# A nanobody against a jacalin-type lectin domain

The target is the jacalin-type lectin domain-containing protein of Dreissena polymorpha.

Target sequence: MISGAGTLYGNNPIHHGLVHFNTTGQNKSMIITGVKLSCGEHLMAIQMQYNNTWGEKYGLCAPDCVYPVTHVDTNEFDSTEWFNRADVSVIDGFPWALTLHTNKRHLPTCGVHSNEPNSARGASLVGIAGYSGCWLDRLQFIWS

Starting nanobody, numbered sequentially along its chain: EVQLVESGGGLVQAGGSLRLSCVASGITIDDRPMAWYRQPPGNERDWVATIYKDLLLYADSVKGRFTVSRDNAKNTLYLQMNSLEPEDTATYYCWDRRSIIWGQGTLVTVSS

The two are predicted to dock like this:
């Protein structure tokens, strides 16, 4: 079964120092139970929790990532809550701001949106893909 | 060599206003995001505002009170601070993320 891949946010050139990621893997029965966002002036890193186990952090991946992080937002939820929308602002060619929405609420915005953020929607988020270095150079939401 | 030099800080009463300047050399500020950060005494640096082209972005704590702007001919970044509160007391820095350069900072003290 193929998950519905959404828009790939970001349009700067991909360079060899970036790390490609895709969290869907081969385990299609896993569900997202949380998210952790590292935030400052813009979105710096994202980490997904599957079946109550935290996965890898994407962004802030190198020792020379000296960019300020002002806070980390951790959100966990049970099986009655799932992501169905993501609002993204691409500024300076990368995903600068992110607001994730569940069927029950929106989570705090990481970064600061432009006037017209782009919205990605699906029935339920099953994963994310993209490219990361000191921040997220590309970000794509994968929906059921 | 990239340099950023802040000025305009000082002592001001709550409710007052100040305008900070950041003069840049070695870069052109109009082609990249430029930011103001502040470091309250004993705390870490917090993001305040960013300007990129016509886009102006602000931290929630300063929205409606602070305005970031630039003068491209003078290669100078500005921060207009109105309705100042004691919680705005900090050393203010300008920041160029592309060259990873901070200015030396300018101290703003807001008294009751």

Every structure and outcome here is predicted, and none has been measured.

## Trial 1: position 55

For leucine 55 to phenylalanine, in the binder's CDR2, predicted affinity is severely compromised relative to the starting design. Leu55 rests against Ile91 on a target strand. Phenylalanine keeps that contact and also reaches the target's Ser114, so the contacts alone do not explain the loss.

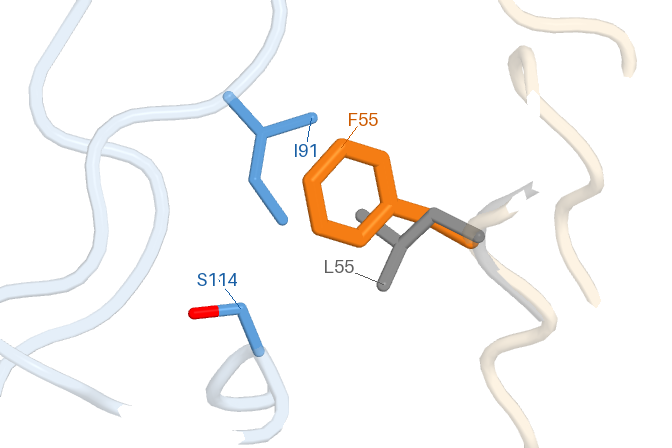
Leucine 55 to phenylalanine, with the old side chain gray, the new one orange and the target's Ile91 and Ser114 blue. Dashes in these pictures mark polar contacts in a single prediction; only those that persist from model to model count as bonds in the text.

## Trial 2: positions 33, 57 and 95

Changing proline 33 to isoleucine, leucine 57 to proline and tryptophan 95 to phenylalanine badly hurts predicted binding. The original residues, one per CDR, all lie against the target: Pro33 on Asp92 and Trp96, Leu57 on Trp96 and Val112, and Trp95 on Tyr67. The variant cannot be placed reliably, and no single mutation can be blamed.

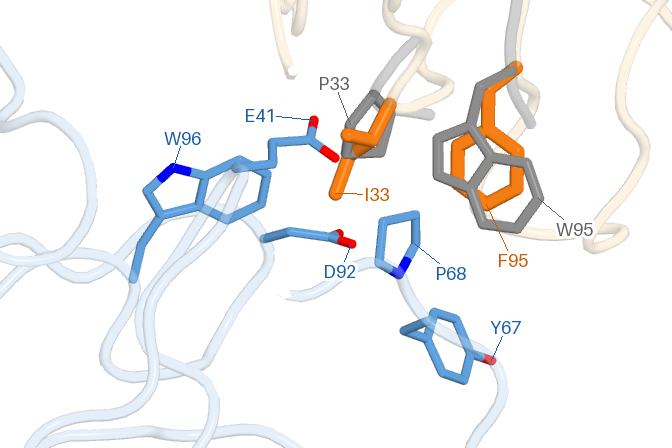
Proline 33 to isoleucine and tryptophan 95 to phenylalanine, overlaid on the earlier pose near the target's Tyr67, Asp92 and Trp96.

## Trial 3: positions 50, 52 and 100

Once threonine 50 to proline, tyrosine 52 to lysine and isoleucine 100 to lysine are introduced, the nanobody is predicted to bind far more weakly. In CDR2, Thr50 hydrogen-bonds to the target's Glu41 and Tyr52 covers its Ile91 and Asp92, while Ile100 in CDR3 meets its Tyr67. Proline has no hydroxyl to offer Glu41, which may contribute, but the variant's pose is too uncertain to tell.

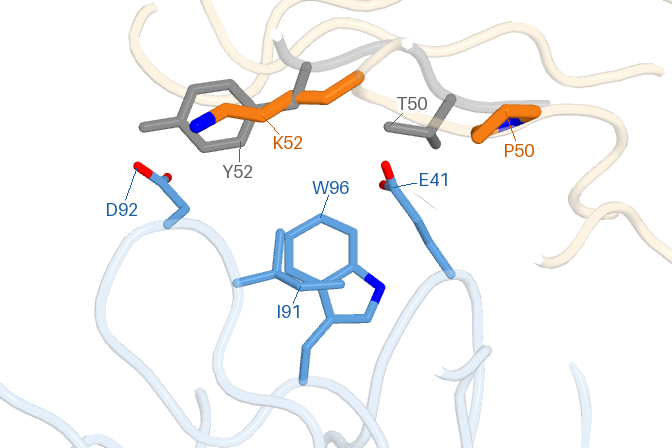
Threonine 50 to proline and tyrosine 52 to lysine, overlaid on the earlier pose beside the target's Glu41, Ile91, Asp92 and Trp96.

## Trial 4: positions 35 and 97

With alanine 35 to leucine and arginine 97 to methionine, the binder's modelled hold loosens greatly. Ala35 in CDR1 only grazes the target's Glu41. Arg97 in CDR3 forms a salt bridge with the target's Asp92, hydrogen-bonds to its His42 and lies against its Phe94 and Trp135. No dependable pose emerges; losing the guanidinium, crowding Glu41 or both could be responsible.

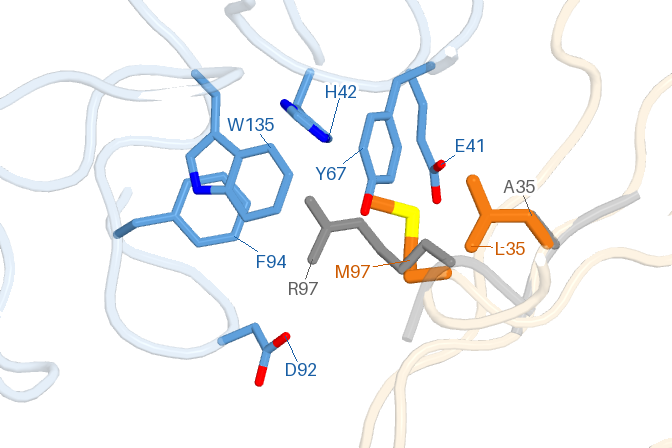
Alanine 35 to leucine and arginine 97 to methionine, overlaid on the earlier pose among the target's Glu41, His42, Asp92, Phe94 and Trp135.

## Trial 5: position 95

After tryptophan 95 to leucine, computed affinity is much lower. The binder's indole sits against Tyr67 in a target loop, and without it the nanobody has no well-defined placement. Leucine is still hydrophobic, which suggests that this contact needs a broad aromatic face.

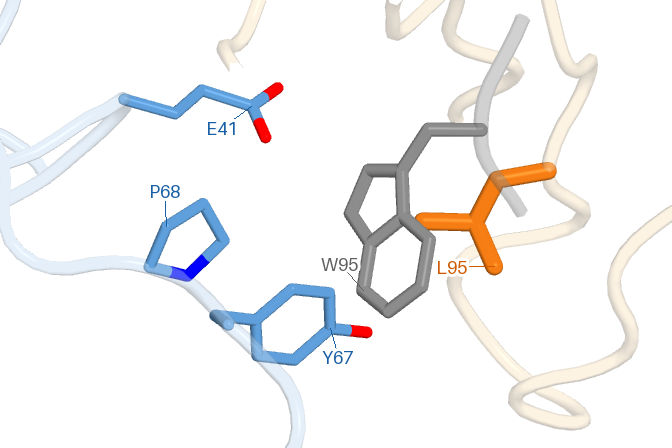
Tryptophan 95 to leucine beside the target's Glu41, Tyr67 and Pro68.

## Trial 6: positions 33, 57 and 100

For proline 33 to serine, leucine 57 to phenylalanine and isoleucine 100 to glutamate, predicted affinity is heavily compromised. Locally, little looks amiss: Ser33 gains hydrogen bonds to the target's Asp92, Phe57 keeps leucine's partners, and Glu100 hydrogen-bonds to the target's Tyr67. Elsewhere, the binder's framework Trp47 leaves the target's Val112, and Arg97 switches its salt bridge from the target's Asp92 to Glu41. Which change does the damage is unclear.

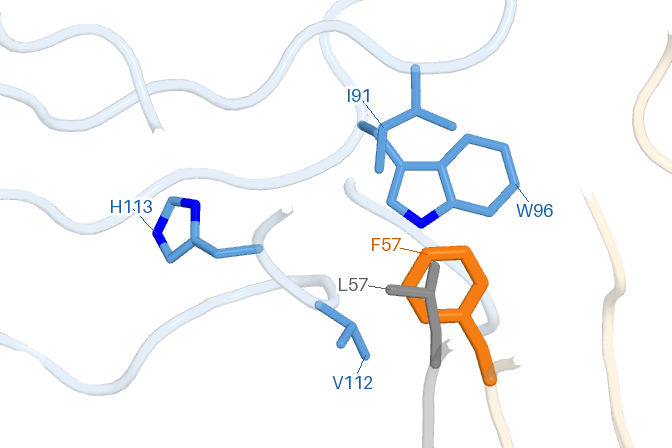
Leucine 57 to phenylalanine among the target's Ile91, Trp96, Val112 and His113.

## Trial 7: position 33

The proline 33 to serine mutation alone helps predicted binding and becomes the running best. Serine still sits against the target's Asp92 and Trp96, but now hydrogen-bonds to Asp92 through both side chain and backbone. Proline has neither a hydroxyl nor a backbone NH, which plausibly explains the gain. The binder's Arg97 also adds a salt bridge to the target's Glu41, while Ile100 slips off the target's Tyr67. The previous loss therefore probably involves Phe57, Glu100 or both.

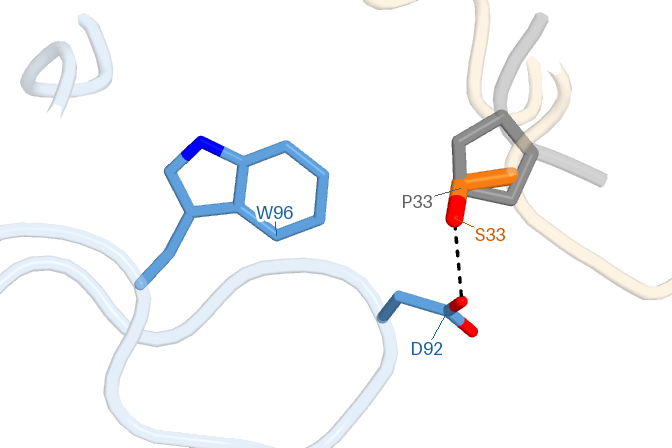
Proline 33 to serine beside the target's Asp92 and Trp96.

## Trial 8: position 52

Once tyrosine 52 to arginine is introduced into the Ser33 design, it becomes a far weaker binder in the prediction. A positive charge near the target's Asp92 looks attractive, yet no trustworthy pose results. Tyrosine's ring spans both that aspartate and the neighbouring Ile91, and a flexible, charged chain may cover them poorly.

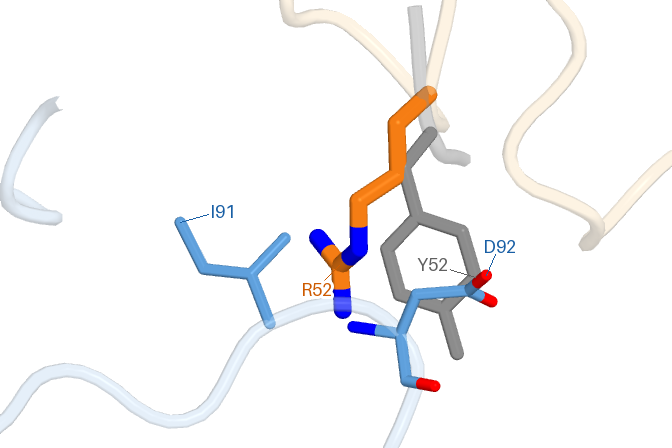
Tyrosine 52 to arginine next to the target's Ile91 and Asp92.

## Trial 9: positions 52, 57 and 98

With tyrosine 52 to alanine, leucine 57 to phenylalanine and arginine 98 to threonine, the predicted hold loosens sharply. The mutations remove the ring over the target's Ile91, add bulk by its Trp96 and Val112, and take away a CDR3 charge paired with its Asp92. The new pose is uncertain, and these effects cannot be separated.

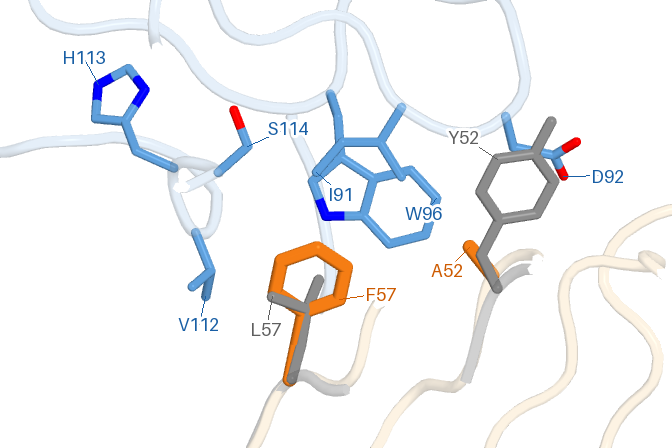
Tyrosine 52 to alanine and leucine 57 to phenylalanine, overlaid on the earlier pose near the target's Ile91, Asp92, Trp96 and Val112.

## Trial 10: position 50

After threonine 50 to isoleucine, expected affinity is much lower. Thr50 hydrogen-bonds to the target's Glu41 while touching its Trp96. Isoleucine keeps the beta branch but is larger and has no hydroxyl. The variant lacks a reliable pose, so a carboxylate deprived of its partner is only a likely explanation.

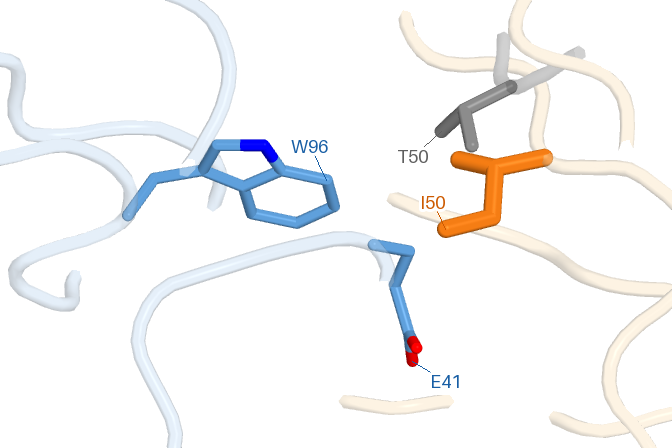
Threonine 50 to isoleucine beside the target's Glu41 and Trp96.

## Trial 11: position 33

For serine 33 to arginine, modelled affinity is severely compromised. Arginine replaces serine's hydrogen bonds with salt bridges to the target's Glu41 and Asp92, but the nanobody shifts. The binder's Tyr37 loses its hydrogen bond to Glu41, and its Thr50 and Tyr52 leave the target's Trp96 and Ile91, respectively. Accommodating the long side chain apparently costs more than the charge pairs return.

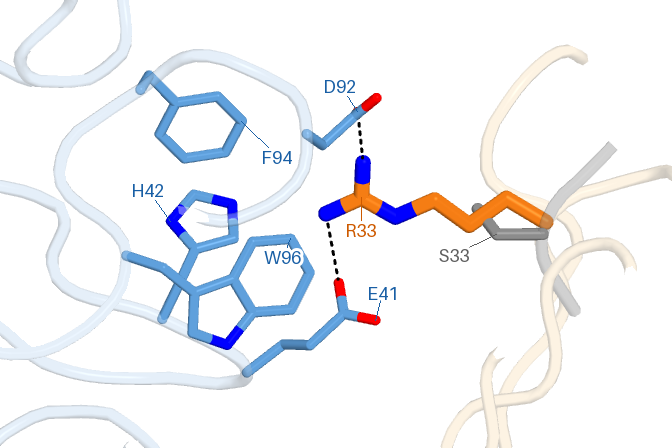
Serine 33 to arginine, with the old binder overlaid on the new pose, near the target's Glu41, Asp92 and Trp96.

## Trial 12: positions 55 and 98

Changing leucine 55 to valine and arginine 98 to histidine helps predicted binding, and both join Ser33 in the running best. Val55 only brushes the target's Ile91, where leucine sat firmly. His98 gives up arginine's salt bridge to the target's Asp92 and just reaches its Trp135. These thinner contacts do not explain the gain, and neither mutation can be credited alone.

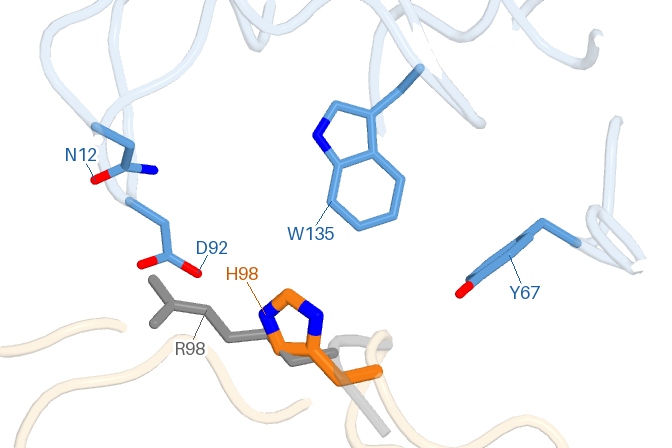
Arginine 98 to histidine among the target's Asn12, Tyr67, Asp92 and Trp135.

## Trial 13: positions 32, 33 and 100

Once arginine 32 to lysine, serine 33 to alanine and isoleucine 100 to lysine are introduced, the nanobody is predicted to bind more tightly, and all three carry forward. Lys32, like arginine, hardly meets the target's Asp92. Ala33 loses the hydroxyl but keeps the packing and the backbone hydrogen bond to Asp92. Where Ile100 merely grazed the target's Asp64, Lys100 forms a salt bridge with it and lies along the target's Tyr67. That is a plausible source of the gain, though it is not isolated.

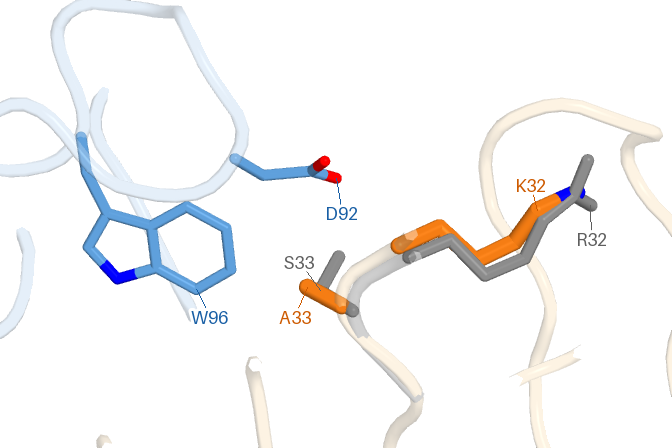
Serine 33 to alanine and arginine 32 to lysine near the target's Asp92 and Trp96.

## Trial 14: position 50

With threonine 50 to leucine, the computed hold loosens drastically. Like isoleucine, leucine cannot hydrogen-bond to the target's Glu41 and leaves the pose unresolved. Two differently shaped hydrophobes faring alike suggests that this site beside the target's Trp96 needs threonine's hydroxyl, its small size or both.

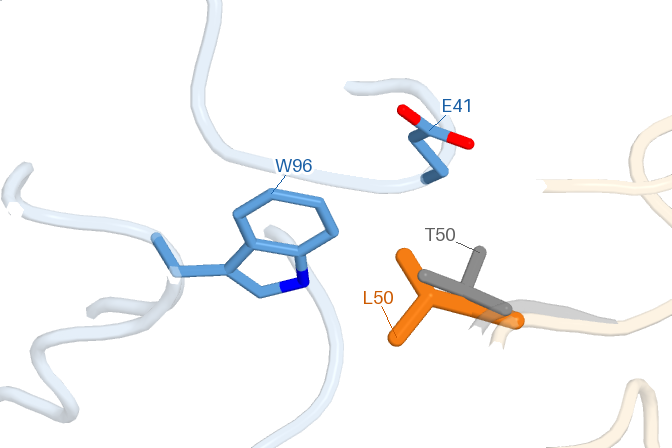
Threonine 50 to leucine beside the target's Glu41 and Trp96.

## Trial 15: position 100

After lysine 100 to proline, predicted affinity is about the same, and the running best keeps lysine. Proline preserves the contact with the target's Tyr67 but loses the salt bridge to its Asp64, while the binder's Arg97 regains one with the target's Asp92. Either the Asp64 pairing is worth little or this exchange compensates.

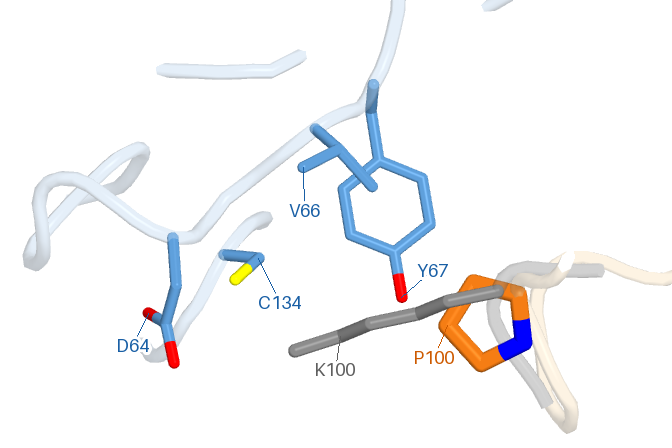
Lysine 100 to proline among the target's Asp64, Val66, Tyr67 and Cys134.

## Trial 16: positions 52 and 57

For tyrosine 52 to threonine and leucine 57 to proline, predicted affinity is compromised. Each smaller residue covers less of the target: Thr52 keeps Ile91 but loses Asp92, and Pro57 keeps Val112 but loses Trp96. The binder's Trp47 also leaves Val112, and its Lys100 loses the salt bridge. New packing elsewhere apparently cannot make up the difference.

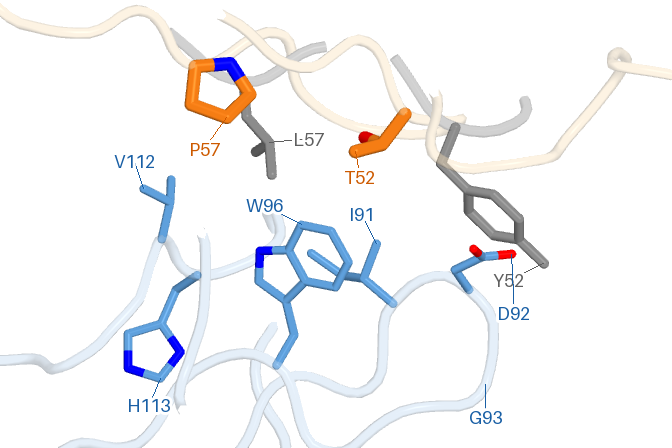
Tyrosine 52 to threonine and leucine 57 to proline near the target's Ile91, Asp92, Trp96 and Val112.

## Trial 17: positions 32, 33 and 100

Changing lysine 32 to asparagine, alanine 33 to serine and lysine 100 to glutamine greatly hurts predicted binding. Asn32 has no stable contact, Ser33 now only skims the target without the backbone hydrogen bond, and Gln100 loses the salt bridge and most of the contact with the target's Tyr67. Serine helped earlier, so context seems to matter. Removing two positive charges near an acidic surface may contribute.

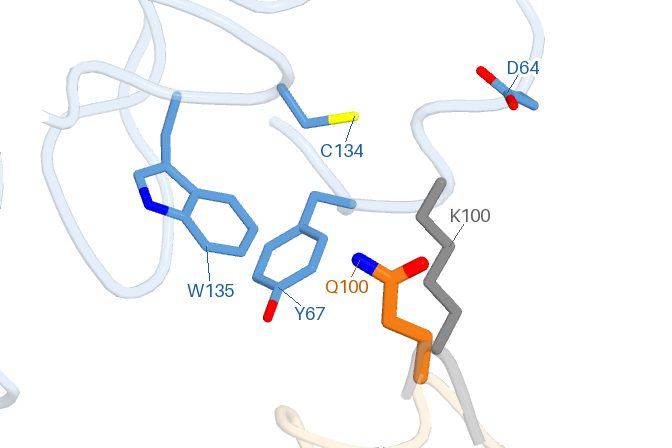
Lysine 100 to glutamine among the target's Asp64, Tyr67, Cys134 and Trp135.

## Trial 18: positions 32, 33 and 57

Once lysine 32 to arginine, alanine 33 to serine and leucine 57 to phenylalanine are introduced, the nanobody is expected to bind far more weakly. There is no reliable pose to inspect. Arg32 and Ser33 both belonged to an earlier running best, so suspicion falls on Phe57, which may fit the target's Trp96 and Val112 less well than leucine. It is never tested alone, however.

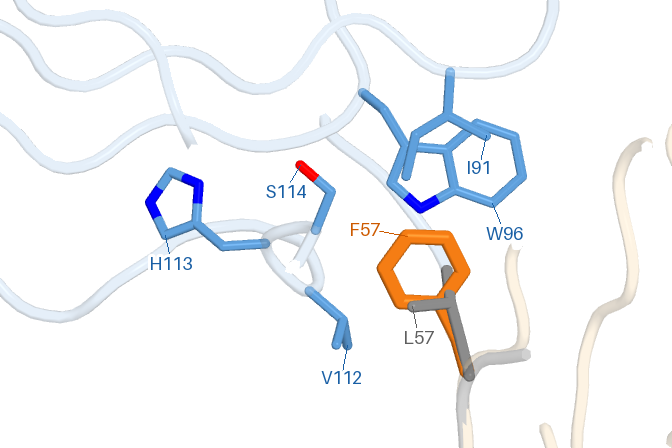
Leucine 57 to phenylalanine, overlaid on the earlier pose beside the target's Ile91, Trp96 and Val112.

## What this target wants from a binder

The best design comes from trial 13 and is predicted to bind far better than the start, with a confidently modelled interface. It carries arginine 32 to lysine, proline 33 to alanine, leucine 55 to valine, arginine 98 to histidine and isoleucine 100 to lysine.

Final sequence: EVQLVESGGGLVQAGGSLRLSCVASGITIDDKAMAWYRQPPGNERDWVATIYKDVLLYADSVKGRFTVSRDNAKNTLYLQMNSLEPEDTATYYCWDRHSKIWGQGTLVTVSS

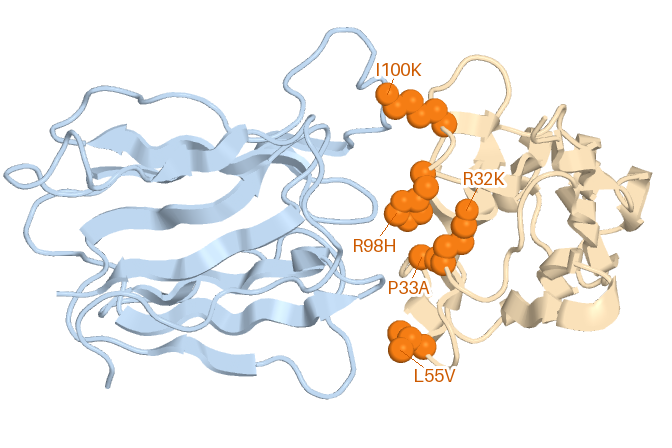
The whole final complex, with the target pale blue, the binder pale orange and side chains that differ from the start as orange spheres.

The predictions favor well-fitted polar partners for the target's acidic loop residues. Its Glu41 takes hydrogen bonds from the binder's Tyr37 and Thr50 and a salt bridge from Arg97, which also contacts the target's His42, Tyr67, Phe94, Trp96 and Trp135. The target's Asp92 suits a small residue with a free backbone NH at binder position 33, and in the final model also hydrogen-bonds to His98. At binder position 100, lysine and proline do about equally well, both resting on Tyr67, so the salt bridge to Asp64 appears optional.

Around these, the predictions favor keeping the binder's packing residues: Tyr52 on the target's Ile91 and Asp92, Leu57 on its Trp96 and Val112, and Trp95 on its Tyr67. The binder's framework Trp47 and Trp102 add contacts but are untested.

They argue against larger hydrophobes at binder position 50, arginine at 33 or 52, phenylalanine at 55 and leucine at 95. Phenylalanine at 57 and replacing Arg97 also look unfavorable, though only combined mutations support this. Despite the acidic site, positive charge seems useful only where it fits without disturbing the surrounding contacts.